The target is the transcription antitermination protein NusB from Sulfurihydrogenibium.

Target sequence: MKKKKNKSLKFLRKRLLKAARDLSMRVLFAYDFRKEDLFNVLEEFLNTKKFPSEIKEYVLKVINFYNENSQEVDDIIKSHLKNWRFERIGYIERAVLRLGVSELLIIHSKEESKELKDKEIRILFLDLLDLVECYTNSKLSVKFVNGILGKINKELEQNENSIHIGLTQ

Starting nanobody, numbered sequentially along the chain: EVQLLESGGGEVQPGGSLRLSCAASGFTISDDPMSWYRQAPGKQREWVSHIFTKDSILYAESVKGRFTISRDNAKNTLYLQMSSLRAEDTAVYYCARLLDTRRGEENVWGQGTLVTVKP

The predicted pose of the binder on its target:
């Protein structure tokens, strides 16, 4: 008999992470667009479906990280926009950039090997670029987000001790 | 002035129970999202539980089924009921008021209360 149970568990965790990123992006999008309190927006979105607790916990962690570091996250994005104003970025692209920078800062702050961090970052990029394509249907938007996140990640690799961010691991 | 004051910590044997309290002053505790965090000696602070303004509740997987977050609006107090305690639950426990910092509001933390679960 195949060990289908163990294989299914591995694929479920990967799907949960992508679903958590999708939900996190939608929270940041709504927060940006609606101008409402972040935690009220978060509670609303967590209750739209019966999400697994693992998804809700991850989303709370990432959204709270953005909340505590929002000026730094936005400043990092702004510093990588050449001739483009931050307020003119599409709402989806900005939400994905905010999520992406937040998760990059979290990953780079971990006490983990470079190999493990690189694997986590590769999965992050695949998930976020898929979200951009899904929600914008625009290969230009995918290229734009990938270019910015790629440059930001390269700079973070070169200066791993520059940021220590205080939520749970 | 907004303040949070934790109490109820102490020493307990494995399998024991404690109830932590977090008395709030300067705001109405039911109006804001509230969390419990903990920090073991030499380790990073770890999220434990969260209650939203409309009473949605989340738990960290490590405490789910053993801990219960609640609040008593009449006493303006947040609680963490801990049961089936384990050695790895030994930590200083903090309550926190998590607010939207983009709108100029700052998170508020208590001073902490020590929970020691004797091995």

Every structure and effect described here was predicted, and none was measured.

## Position 52

We begin in the binder's CDR2, with F to L at position 52. The ring of F52 lay against the target's helical residues L42, E43 and L46. Predicted affinity fell sharply, and the model could not place the variant reliably. Leucine is also hydrophobic, but probably covered too little of this surface.

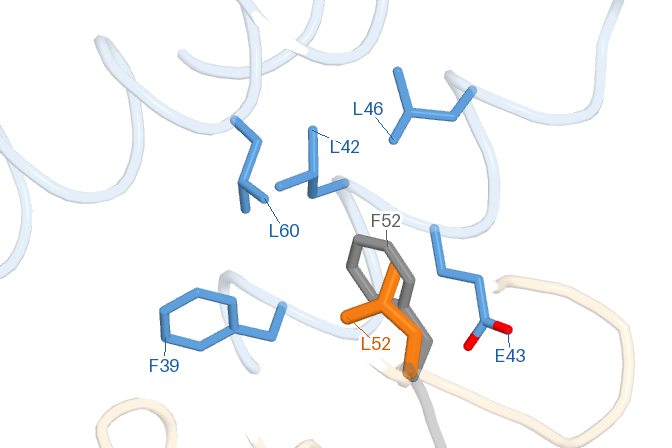
F to L at position 52, overlaid on the parent pose near L42, E43 and L46, with the old side chain gray, the new one orange and target residues blue. Each close-up shows one of several predicted models, with close polar atoms joined by dashes; the description keeps to bonds found in a majority of the models.

## Position 102

Over in CDR3 came R to F at position 102. The arginine rested against target Y31 and hydrogen-bonded to it, close to the like-charged target R98. This variant was far less likely to bind, by the model, and had no dependable binding geometry. Arginine's hydrogen bonding may have outweighed any repulsion.

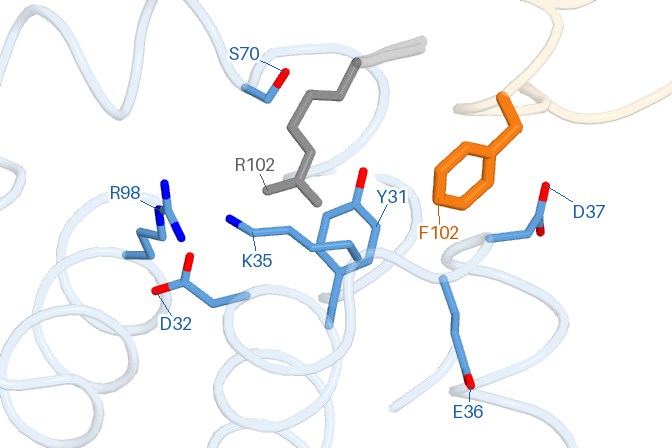
R to F at position 102, overlaid on the parent pose near target Y31 and R98.

## Positions 53 and 59

This variant paired T to D at position 53 with Y to G at position 59. T53 hydrogen-bonded to target N40, while Y59 only grazed target E57. The modelled interface deteriorated badly, leaving no trustworthy structure. An acid near target E43 could be responsible, but so could a loop loosened by glycine.

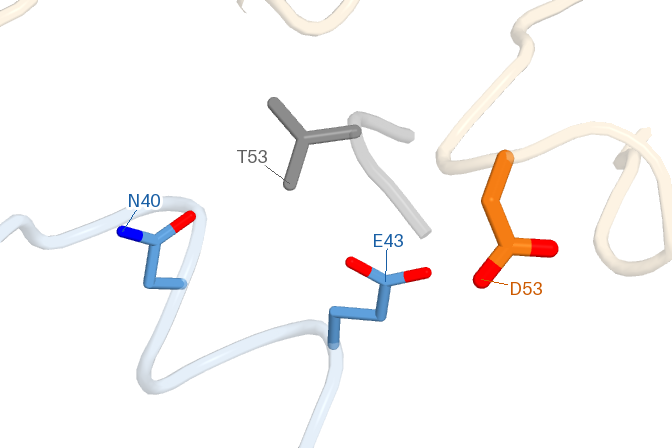
T to D at position 53, overlaid on the parent pose beside target N40 and E43.

## Position 55

Now consider D to G at position 55, where the aspartate just brushed target E43. Predicted affinity rose greatly, and this variant became the parent sequence. Glycine hardly touched E43 either, but the binder's framework residues R45 and W47 gained backbone hydrogen bonds with target Q169. Removing a negative charge beside a glutamate plausibly helped, and glycine may also have eased the CDR2 turn.

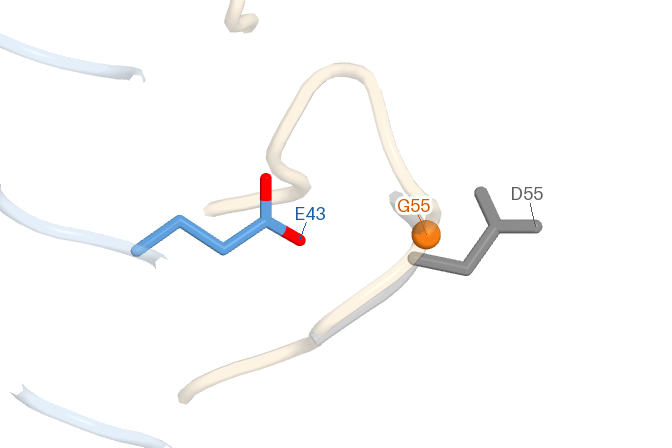
D to G at position 55, beside target E43.

## Positions 33 and 98

Next came P to V at position 33, in CDR1, with L to E at position 98, in CDR3. Both old residues leaned on target F39. The pair was predicted to weaken binding severely, and no convincing complex emerged. Burying a charge against a phenyl ring is usually costly, though valine may share the blame.

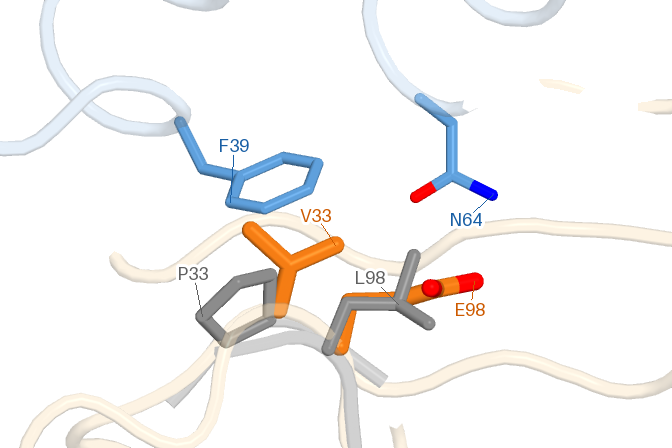
P to V at position 33 and L to E at position 98, overlaid on the parent pose near target F39 and N64.

## Positions 58 and 100

Here L to I at position 58 accompanied D to S at position 100. L58 touched target K56 and L60. D100 hydrogen-bonded to target Y31 and the backbone of L38, despite the nearby acid D37. The modelled interface deteriorated. Isoleucine kept leucine's partners, while serine bonded to target D37 instead. Aspartate's bonds may have been worth the repulsion, although neither edit was tested alone.

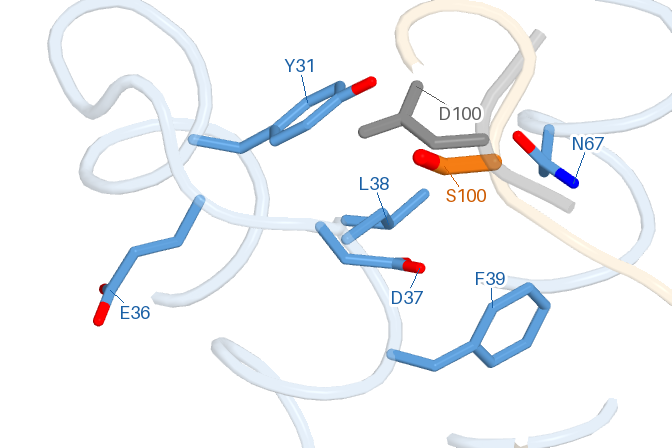
D to S at position 100, among target Y31, D37 and L38.

## Position 103

What about R to F at position 103? In the parent sequence, this CDR3 arginine made only glancing contact with target D37. Predicted affinity dropped steeply. Phenylalanine found no lasting partner, and framework contacts with target T168 and Q169 disappeared. The local contacts explain little, though a positive charge may suit this acidic loop.

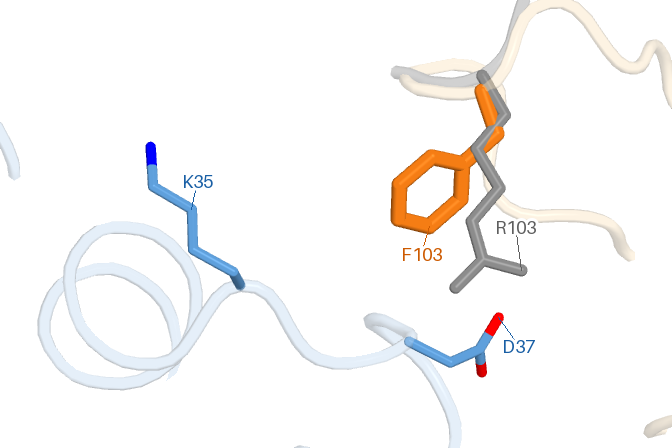
R to F at position 103, near target K35 and D37.

## Positions 56 and 98

S to G at position 56 came with L to I at position 98. The serine hydrogen-bonded to target E43 and N47, and the leucine met target F39. By the model, binding became much less likely. Isoleucine still reached F39, whereas glycine lost serine's bonds, which makes position 56 the likelier cause.

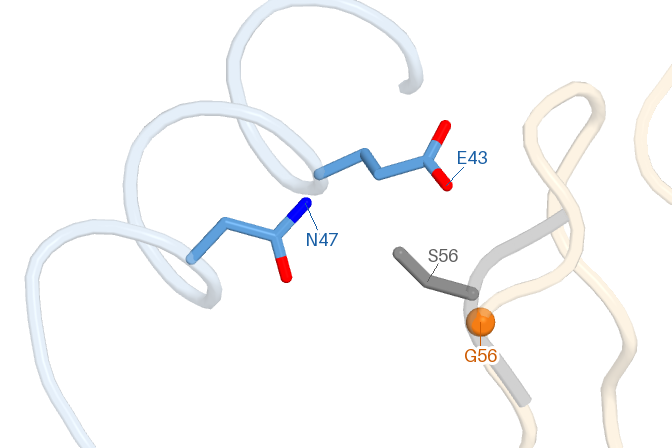
S to G at position 56, beside target E43 and N47.

## Positions 52 and 102

The edits here were F to V at position 52 and R to K at position 102. F52 now covered target F39, L42, E43 and L46, and R102 bonded to target Y31. The modelled interface deteriorated greatly, and the binder's placement was uncertain. Losing the ring could suffice, as it had with leucine, so lysine's own effect remained unknown.

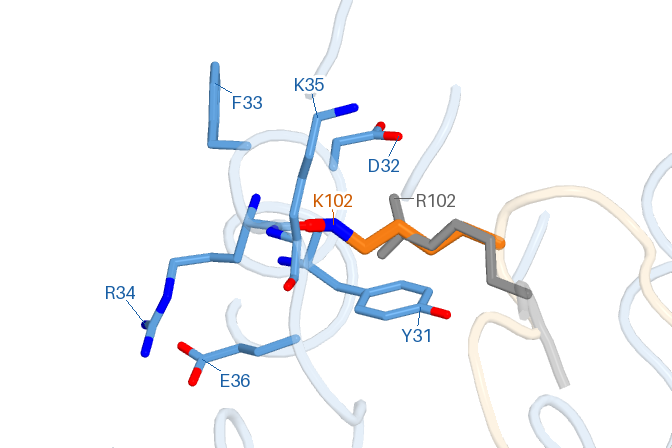
R to K at position 102, near target Y31 and R34.

## Positions 99 and 101

Within CDR3, L to G at position 99 joined T to R at position 101. Both old residues held target N67 through backbone hydrogen bonds, and threonine also used its side chain. The modelled interface improved, and both edits entered the parent sequence. The backbone bonds to N67 survived and arginine reached the backbone of target E68, although framework contacts with target T168 and Q169 were lost. Longer reach or a more flexible loop could explain the gain.

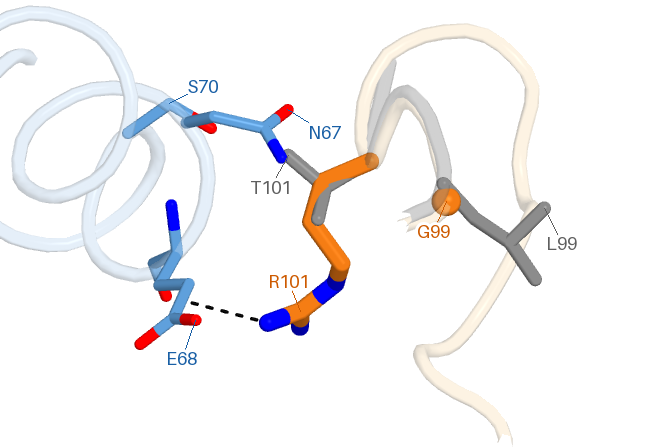
L to G at position 99 and T to R at position 101, by target N67 and E68.

## Position 99

Then came G to A at position 99, where the backbone bonded to target N67. Predicted affinity was essentially unchanged, so the parent sequence kept glycine. The bond persisted, as one would expect of a contact that needs no side chain.

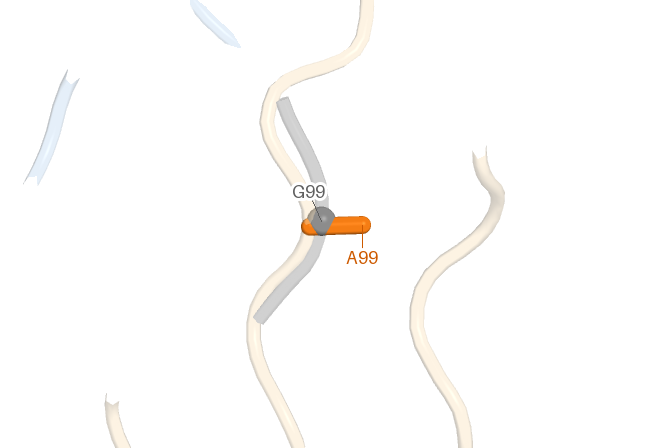
G to A at position 99, with no target residue close enough to be drawn.

## Position 33

Back in CDR1, P to I at position 33 replaced the proline resting on target F39. The edit was predicted to weaken binding drastically, and the model settled on no reliable arrangement. A bulky, branched side chain may not fit here.

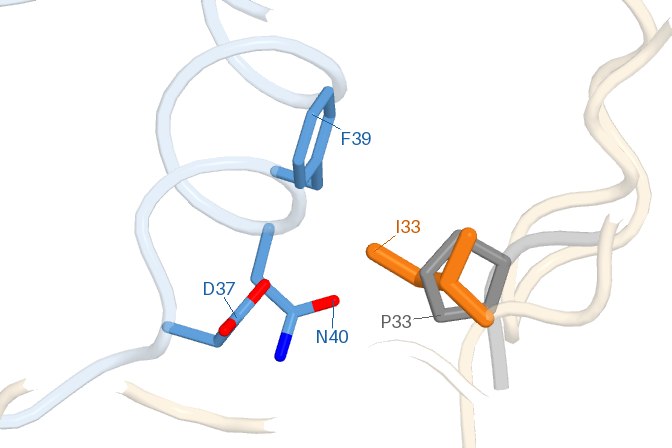
P to I at position 33, overlaid on the parent pose near target D37, F39 and N40.

## Position 56

With S to H at position 56, a ring replaced the hydroxyl that bonded to target E43 and N47. The variant was about as likely to bind, by the model, and serine stayed. Histidine kept the backbone bond to E43, touched target L46 and hydrogen-bonded to target N47 and K56. Apparently either polar side chain could serve.

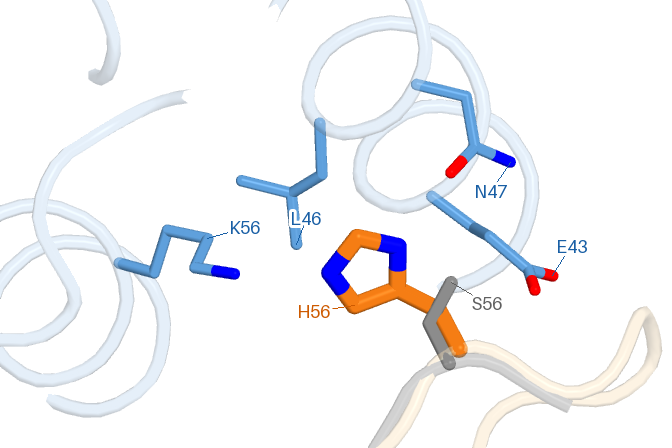
S to H at position 56, among target E43, L46, N47 and K56.

## Positions 33 and 101

Now take P to S at position 33 with R to K at position 101. Proline contacted target F39, and arginine engaged target N67 and E68. Predicted affinity rose, making this the parent sequence. Serine still met F39 and lysine lay along N67 and E68, while binder Y37 lost its bond to target N64. These contacts do not clearly explain the gain, and neither edit can take sole credit.

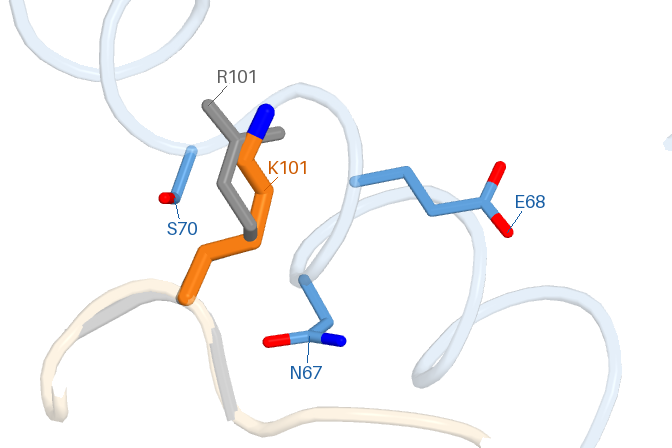
R to K at position 101, by target N67, E68 and S70.

## Positions 33 and 99

S to F at position 33 was combined with G to N at position 99. Serine touched target F39, and glycine's backbone bonded to target N67. The modelled interface deteriorated markedly. Both contacts remained and binder K101 gained a salt bridge to target E68, but binder G55 lost its backbone bond to target E43. The added bulk may have nudged CDR2.

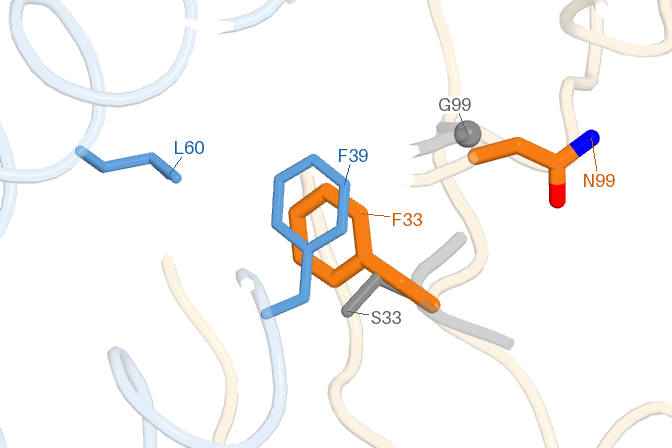
S to F at position 33 and G to N at position 99, with target F39 and L60.

## Positions 33 and 52

This variant carried S to I at position 33 and F to I at position 52. Both old residues met target F39, with F52 also spanning L42, E43 and L46. Binding became far less likely, by the model. The binder shifted, I52 retained only E43, and binder H50 lost target L60. Crowding at 33 and poorer coverage at 52 may both have contributed.

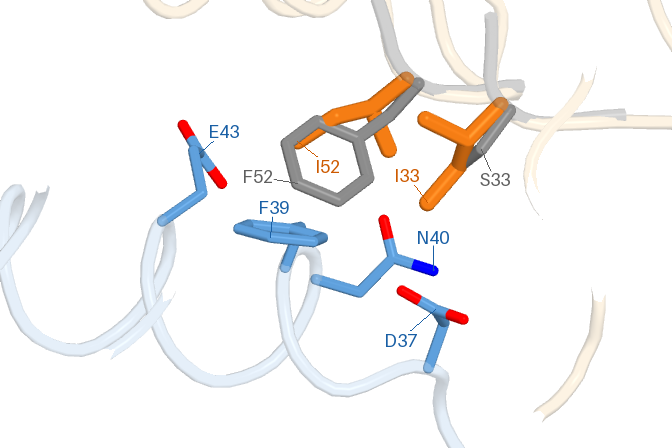
S to I at position 33 and F to I at position 52, with the parent overlaid on the new pose near target F39 and E43.

## Position 52 again

F to N at position 52 put a small amide where the ring had covered target F39, L42, E43 and L46. Predicted affinity plunged, and no credible docking remained. A polar group was presumably a poor match for this largely hydrophobic patch.

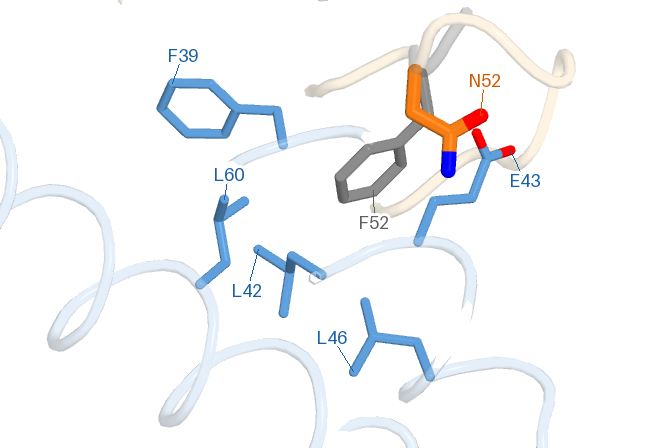
F to N at position 52, overlaid on the parent pose near target F39, L42 and L46.

## Positions 53 and 55

T to Y at position 53 came with G to K at position 55. Threonine hydrogen-bonded to target N40, and glycine's backbone to target E43. Together the edits were predicted to weaken binding greatly. Both bonds vanished and the new residues merely skimmed the target, suggesting that this turn suits small residues.

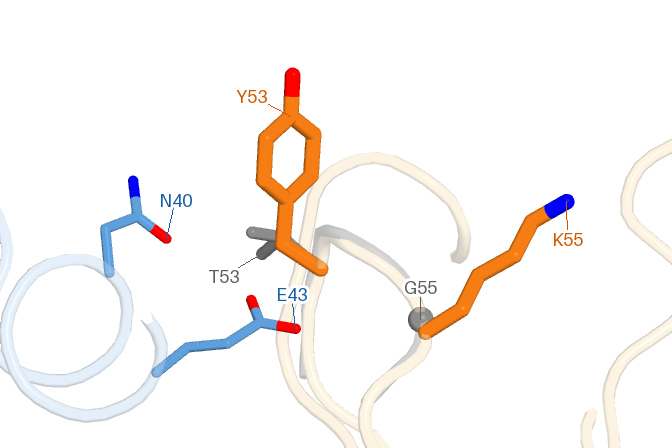
T to Y at position 53 and G to K at position 55, beside target N40 and E43.

## What the predictions favored

The best variant overall carried P to S at position 33, D to G at position 55, L to G at position 99 and T to K at position 101. Its interface was modelled with confidence, and its predicted affinity stood far above that of the starting nanobody.

Its sequence: EVQLLESGGGEVQPGGSLRLSCAASGFTISDDSMSWYRQAPGKQREWVSHIFTKGSILYAESVKGRFTISRDNAKNTLYLQMSSLRAEDTAVYYCARLGDKRRGEENVWGQGTLVTVKP

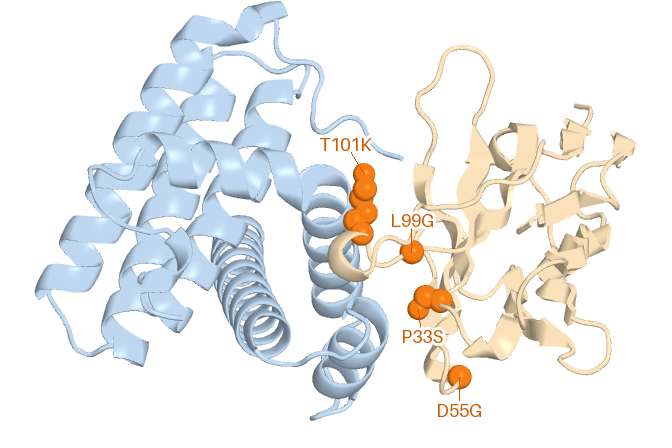
The whole final complex, with the target pale blue, the binder pale orange and side chains that differ from the start as orange spheres.

So what does this target want? At its hydrophobic patch, the predictions favored the binder's aromatic F52, with a compact residue at 33 and a nonpolar L98 against target F39. Binder W47, H50 and L58 covered target L60. Along target N40, E43 and N47, the favored arrangement was T53, glycine at 55, and a hydrogen-bonding serine or histidine at 56.

In CDR3, the predictions favored glycine or alanine at 99 and a long, basic side chain at 101, with both backbones bonded to target N67. They also favored keeping D100 and R102 on target Y31, and R103 near target D37.

The predictions argued against smaller side chains at 52, bulk at 33, aspartate at 55, and phenylalanine at 102 or 103. The warnings against a charge at 98, glycine at 56 and replacing T53 or D100 were less certain, because those edits always came with another.